The binder, a nanobody, covers a patch of archaeal translation initiation factor 1A formed mainly by loops, with the end of a helix alongside and short stretches of strand at the edge. The patch mixes acidic, basic and nonpolar side chains with exposed backbone.

Target sequence: MPKKKYKSHEVIEIKDVRVPIEGEVLGVVERMVGNDKLVVNCTDGKTRLARIRGKFKKKVWIRNGDIVLVAPWDFQDDRADIVWRYNEGEVKWLKSRGYLSGLNV

Starting nanobody: QVQLAESGGGLVQPGGSLRLSCSASGGDFKYILMGWYRQAPGKQRELVASILHANPRSTNYADSVKGRFTISRDNVEKRVYLEMNNLKPEDTAVYYCNANYRGKDYWGQGTQVTVSS

A model of the two together, with the target as the first chain:
């Protein structure tokens, strides 16, 4: 008898988790500073003042301690835009693969 | 899309040192999570070290190699290195370079490291 029905006990890894591409870096939200701005400690060792882009802010609730993907500004590397916020499962995947090395998370 | 080539393996006495090198081609190297894995006969492949950025804080090590092994990367030459010091017989394994690029894993062919008197 085939036993396909037992797959419900296995943890299926999330394999389509967004990872940084050119112009992107991961970080942790240290604190909110108002007016859709927040301080992000990034994996590359830099702290950036990030902002939530207009359309994005209508869909996403961001809190201190969240893991985010940011896009630093071309001519002002200490500033960035928030481009993604990760859920709990995605954060686990990122941590297990080593993408969050260097962050206190 | 990413091709990896390891070098630097060999036979070394306990307490000795080796430096592994891995060259990468394809993809945008700066954005690749690079790592070294190893597999001894009869054992599962295990992470040895990983490095996300050139900055040393973006590194991760297996407990068994902390303080003895150092991973580093050269984003200009598109290489990753593993400096292995104070080598022990239990470090004997095939060492594989790994790249995670856009969420997909790529593997080299492996290089043998043998630590024996």

Residues are numbered sequentially along each chain, without an antibody numbering scheme. All structures and outcomes here are computed predictions, untested by experiment. Each round makes replacements in the current lead, initially the starting nanobody, and is compared with it.

## Round 1

The binder receives R57K and S58G in CDR2 and N100D in CDR3. R57 pairs backbone to backbone with target G102, S58 grazes target T43 and S101, and N100 rests on target R97 and Y99, hydrogen-bonding to the latter. These substitutions are predicted to reduce affinity sharply. No reliable pose emerges, so the loss cannot be traced to one contact.

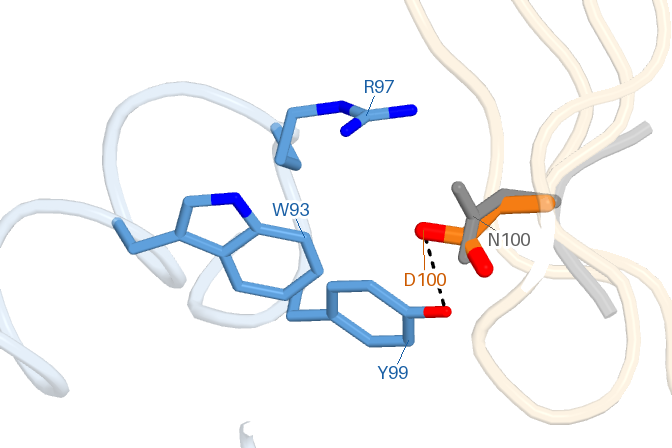
N100D near target W93, R97 and Y99, with the old side chain gray, the new one orange and target residues blue. The close-ups each come from a single predicted structure, whose polar contacts are dashed; the discussion ignores those that don't recur across predictions.

## Round 2

L52I and H53I alter CDR2, where L52 lies against target T43 and Y99, and H53 hydrogen-bonds to target T43 while touching D44. The pair is expected to lower affinity greatly. The variant has no dependable placement. Isoleucine cannot supply the histidine's hydrogen bond, and adjacent β-branched residues may strain the loop.

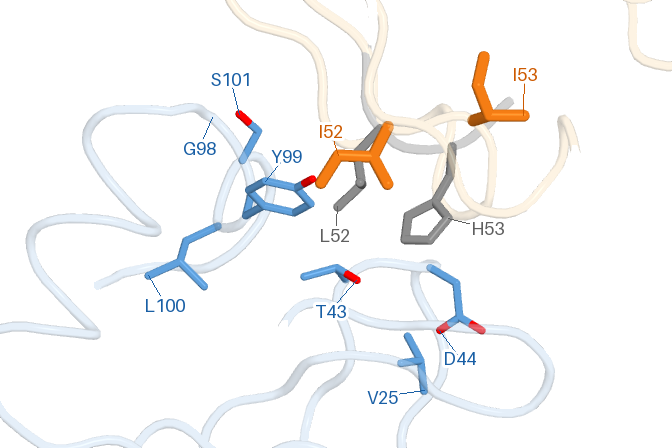
L52I and H53I laid onto the earlier pose, near target T43, D44 and Y99.

## Round 3

L52M changes the binder leucine lying on target T43 and Y99, and N100H the asparagine that meets target R97 and Y99. Following these replacements, the binder is predicted to hold the target more tightly, and it becomes the current lead.

M52 retains only the Y99 contact, and binder L33 loses touch with target G98. H100 gives up a backbone hydrogen bond but keeps the other bond to Y99, still rests on R97 and Y99, and reaches target W93. An imidazole plausibly suits this site by combining a flat packing face with hydrogen bonding, although its contribution cannot be separated from the methionine's.

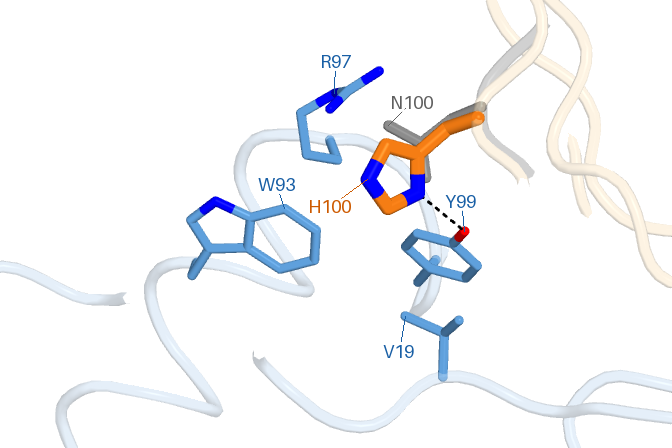
N100H beside target V19, W93, R97 and Y99.

## Round 4

Y31G in CDR1 is paired with R102K in CDR3. Both original binder residues lean on target I21, and Y31 also contacts target E22 and hydrogen-bonds to the backbone of G23. The predicted effect on binding is strongly negative. The pose is uncertain, but glycine leaves nothing to cover this loop, probably a greater disturbance than the exchange of basic residues.

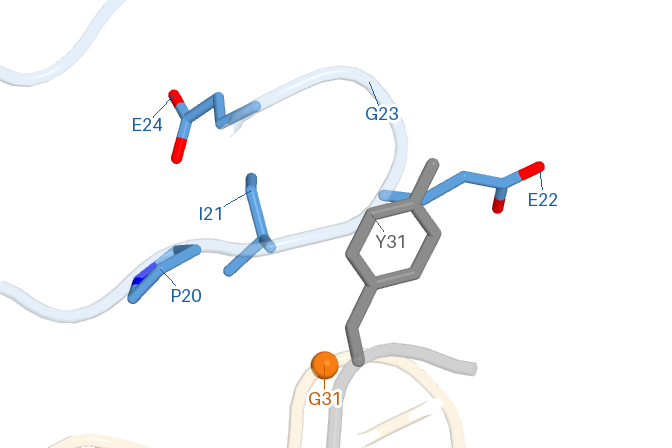
Y31G beside the target loop from P20 to E24.

## Round 5

D28F replaces a CDR1 aspartate close to the like-charged target E22, and S50P a CDR2 serine that hydrogen-bonds to the backbone of target R97. The modelled hold on the target becomes much looser. F28 finds no steady partner, and P50 sits against target G98 without the serine's bond. Binder Y31 and R57 also lose their bonds to target G23 and G102, suggesting that the disturbance spreads across the interface.

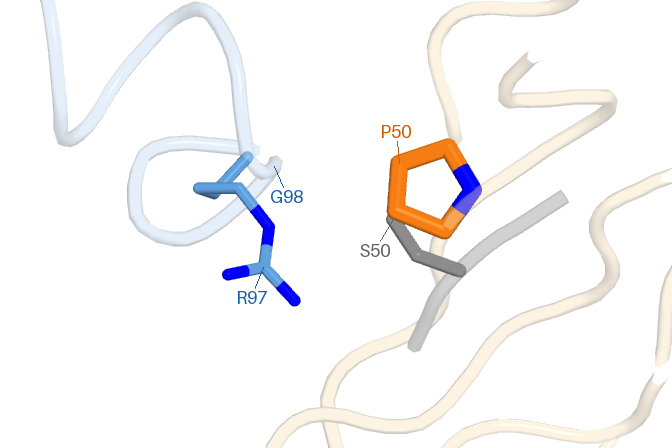
S50P next to target R97 and G98.

## Round 6

The replacements are H53Y, T59H and D105G. Binder H53 hydrogen-bonds to target T43, the backbone of T59 bonds to target S101, and D105 in CDR3 forms a salt bridge with target R97. When they enter the current lead, predicted binding declines steeply. No trustworthy complex results. Glycine necessarily forfeits the salt bridge, and tyrosine may be too long for the histidine's site.

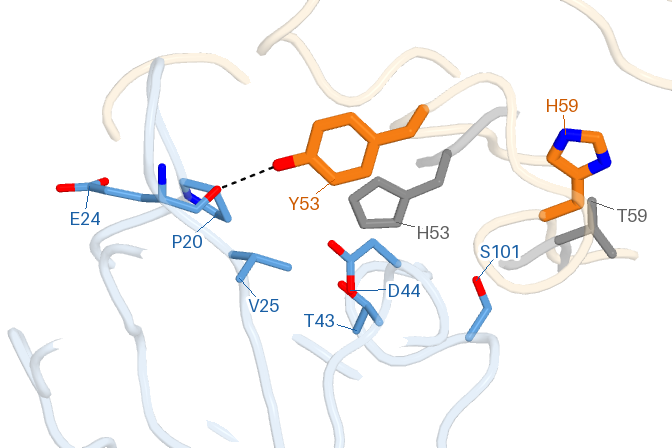
H53Y and T59H with nearby target residues, including T43, D44 and S101.

## Round 7

Y31I, S58L and H100V introduce aliphatic side chains. Binder Y31 covers target I21 and E22, S58 brushes target T43, G98 and S101, and H100 lies against target W93, R97 and Y99. The substitutions greatly reduce predicted affinity. The binding geometry is unresolved, though removing the rings and hydrogen-bonding groups at 31 and 100 is a likely cost.

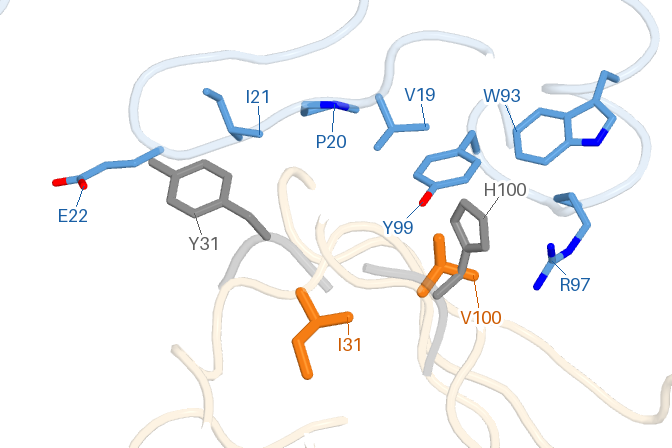
H100V and Y31I laid onto the earlier pose, near target I21, E22, W93, R97 and Y99.

## Round 8

Y31N changes the binder tyrosine on target I21 and E22, while S50V and D105R change residues that engage the backbone and the charge of target R97, respectively. This combination is expected to lower affinity substantially. It cannot be placed with confidence. Valine lacks the serine's hydroxyl, and arginine at 105 would face a like charge, so R97 may lose two partners at once.

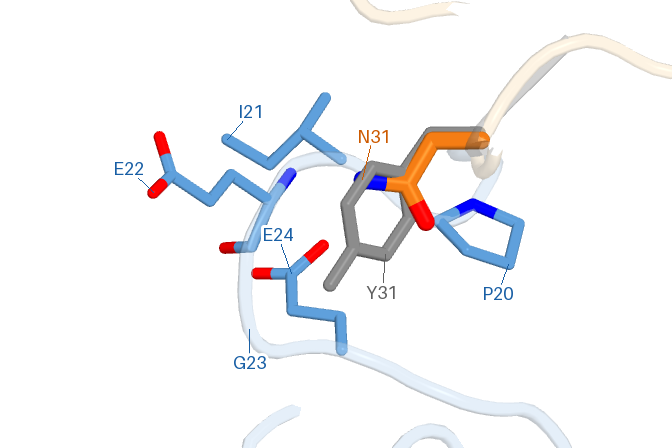
Y31N laid onto the earlier pose, beside target P20 to E24.

## Round 9

The binder takes R57K, S58R and G103N. R57 shares a backbone hydrogen bond with target G102, S58 lightly touches target T43, G98 and S101, and G103 in CDR3 skims target V19. Following these changes, it is predicted to bind far less tightly.

R58 contacts and hydrogen-bonds to target G102, and N103 bonds to the backbone of target V17. However, K57 now only grazes G102, and binder R102 leaves target I21. The new bonds apparently fail to compensate for those displaced contacts.

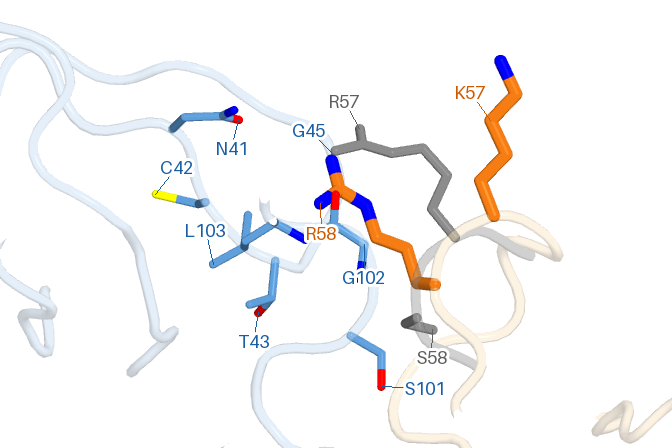
S58R and R57K near target residues including T43, S101 and G102.

## Round 10

T59L alters the binder residue whose backbone bonds to target S101, and R102W the arginine resting on target I21. The computed effect on binding is severely negative. No credible pose is available to explain it. A rigid indole may fit beside I21 less readily than a flexible arginine.

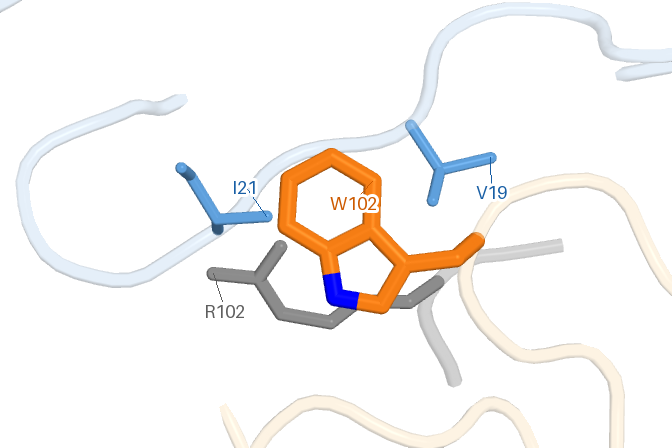
R102W near target V19 and I21.

## Round 11

L33Y enlarges a CDR1 leucine seated on target R97 and Y99, and S58N replaces the binder serine that skirts target T43, G98 and S101. The predicted hold is far looser. The binder adopts a different pose, with Y33 on target V19 and W93 and N58 on target P20. The original arrangement may have no room for a tyrosine at 33.

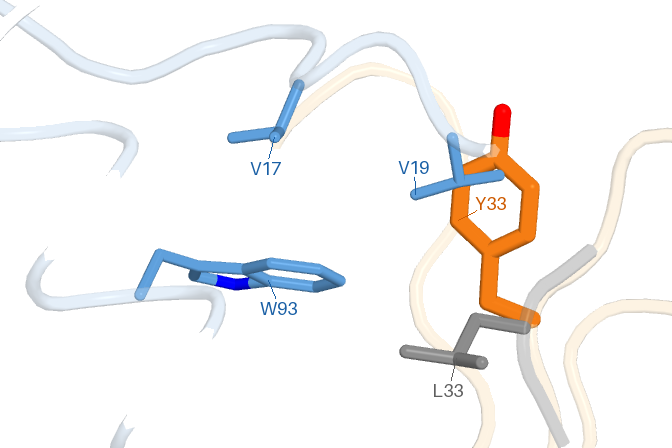
L33Y near target V17, V19 and W93, with the old binder laid onto the new pose.

## Round 12

S58G, R102F and D105S change binder residues that respectively graze target T43, G98 and S101, lean on target I21, and pair with target R97. When they are introduced, modelled binding declines markedly. The complex is poorly defined. Serine cannot reproduce the salt bridge, which is one possible cause among the three changes.

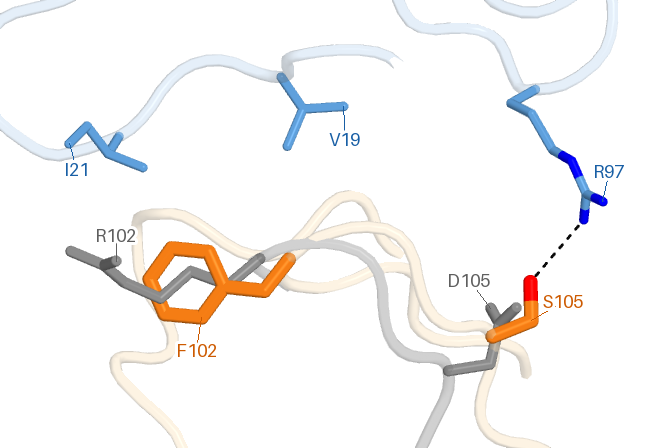
R102F and D105S near target V19, I21 and R97.

## Round 13

D28T removes the binder's negative charge near target E22, and H100D replaces the ring lying on target W93, R97 and Y99. The two substitutions are predicted to reduce affinity considerably.

The contacts alone do not explain this. T28 touches and hydrogen-bonds to E22, while D100 forms a salt bridge with R97 and hydrogen-bonds to Y99, although the W93 contact disappears. Aspartate at 100 also features in the decline in round 1, so stripping water from a carboxylate here may cost more than its bonds return.

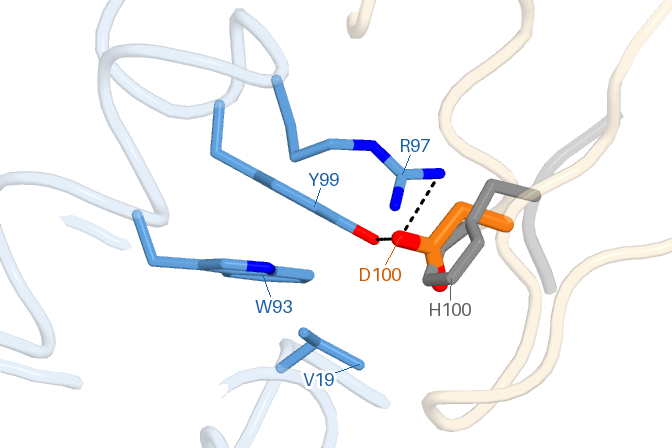
H100D among target V19, W93, R97 and Y99.

## Round 14

S50G and N55D replace CDR2 residues that hydrogen-bond to the backbones of target R97 and T43, respectively. The pair is expected to lower affinity sharply. Neither new residue keeps a steady contact, and the pose shifts. Binder L33, M52 and R57 pick up target V19, P20 and D44, while Y31 loses target E22 and G23. The original bonds may help keep the binder in register.

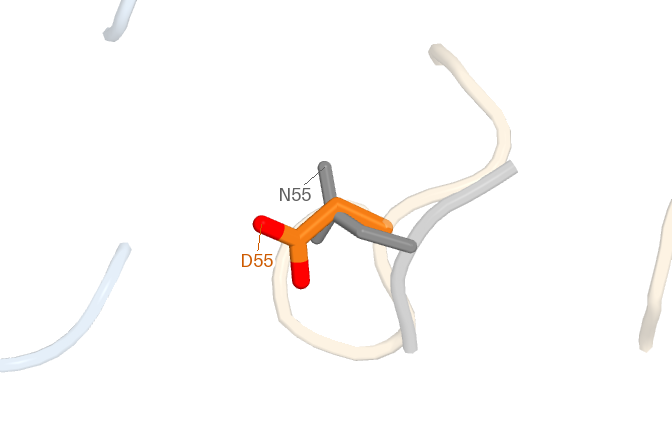
N55D with the old binder laid onto the new pose, and no target residue close enough to draw.

## Round 15

S50R lengthens the binder serine bonded to the backbone of target R97, and R102G removes the side chain lying on target I21. The resulting binder is predicted to bind much less tightly. No convincing pose is found. Every variant replacing S50 has fared poorly, consistent with a need for a small hydroxyl there, though each carries other changes.

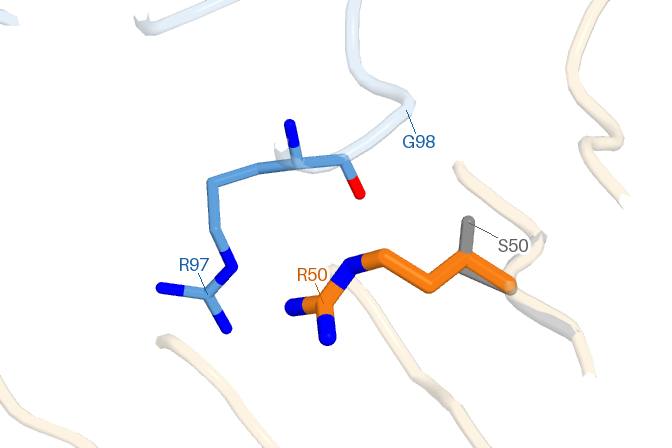
S50R laid onto the earlier pose, near target R97 and G98.

## Round 16

The replacements are D28Y, N55S and S58N. Binder D28 sits near the acidic target E22, N55 bonds to the backbone of target T43, and S58 makes only glancing contacts nearby. The predicted effect on binding is positive, and this variant becomes the current lead.

Y28 packs against E22, presumably relieving charge repulsion. S55 has no steady contact, but N58 hydrogen-bonds to the backbones of target T43 and S101, so its amide appears to take over from N55 while bridging two target segments. No single replacement can be credited. The presence of S58N here does suggest that L33Y drove the decline in round 11.

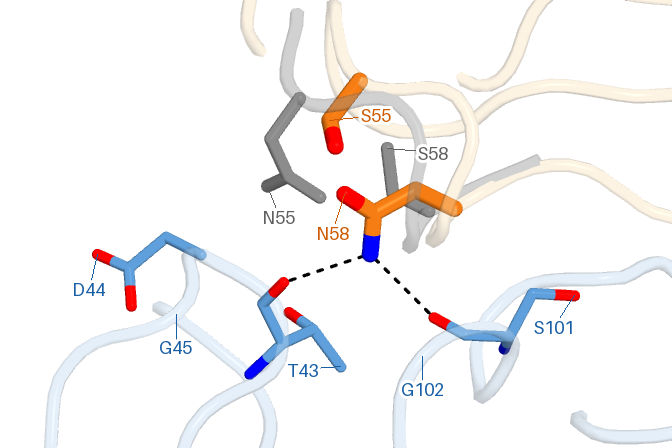
S58N and N55S near target T43, D44, G45, S101 and G102.

## Round 17

Y28L, R57N and D105W change the binder's contacts with target E22, G102 and R97, respectively. The computed hold on the target is much looser. The variant has no well-defined orientation. Tryptophan cannot form the salt bridge, and asparagine may not lie along G102 as the longer arginine does.

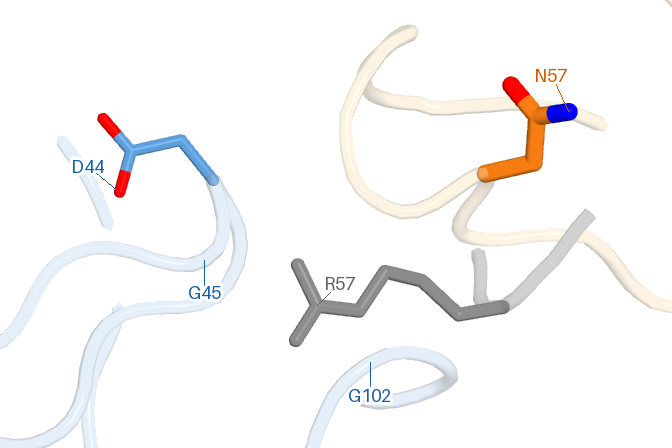
R57N near target D44, G45 and G102.

## Round 18

Y28F removes the hydroxyl from the binder ring on target E22, H53R replaces the histidine on target T43 and D44, and D105Y replaces the partner of target R97. When these enter the current lead, predicted binding falls steeply. Placement is unreliable. Arginine might seem suited to the acidic D44, but any benefit is apparently outweighed by poor fit or the accompanying changes.

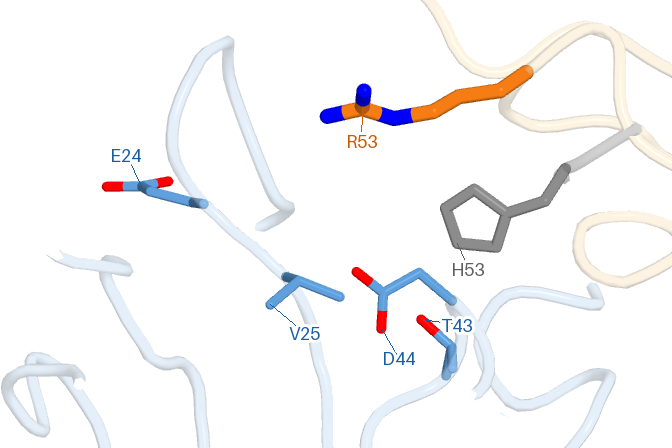
H53R near target E24, V25, T43 and D44.

## Round 19

Y31K, R57H and D105A replace binder residues that engage target I21 to G23, G102 and R97, respectively. The substitutions are predicted to reduce affinity greatly. No reliable complex is obtained. Lysine could complement target E22 but lacks the tyrosine's ring, and alanine again removes the salt bridge.

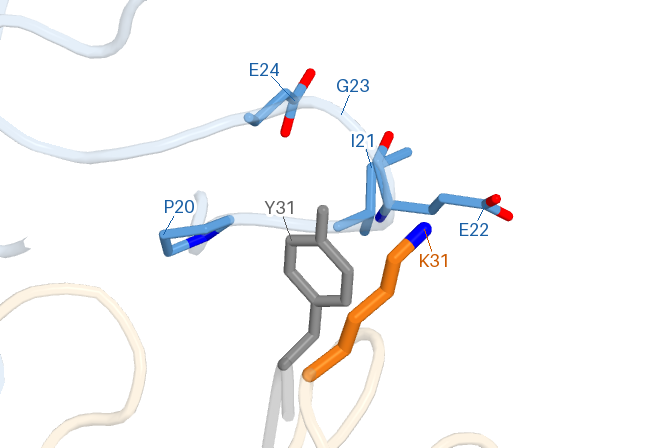
Y31K laid onto the earlier pose, beside target P20 to E24.

## The resulting design

The best design is the lead from round 16, carrying D28Y, L52M, N55S, S58N and N100H. It has a confidently modelled interface and is predicted to bind far better than the starting nanobody.

Final sequence: QVQLAESGGGLVQPGGSLRLSCSASGGYFKYILMGWYRQAPGKQRELVASIMHASPRNTNYADSVKGRFTISRDNVEKRVYLEMNNLKPEDTAVYYCNAHYRGKDYWGQGTQVTVSS

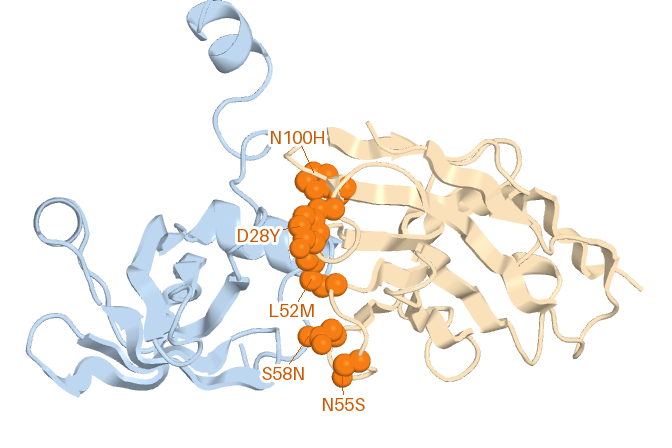
The final complex, with the target pale blue, the binder pale orange and side chains that differ from the start as orange spheres.

Because replacements always come in groups, preferences at single positions remain inferences. The predictions favor surrounding target R97 with polar partners: a salt bridge from binder D105, hydrogen bonds from Y37 and N98, and a bond to its backbone from the small S50. Beside it, they favor histidine at binder position 100, against target V19, W93, R97 and Y99, with the aliphatic L33 and M52 also covering Y99.

On the target's I21 to G23 loop, the predictions favor tyrosines at binder positions 28 and 31 and arginine at 102. Around target T43, D44, S101 and G102, they favor hydrogen bonding through binder H53, the amide of N58 and the backbones of R57 and T59.

They disfavor designs that remove the acid at binder position 105, replace S50, Y31, H53, R57 or R102, enlarge L33 to tyrosine, or put aspartate or valine at 100. Additional polar bonds appear to offer little when established packing is lost.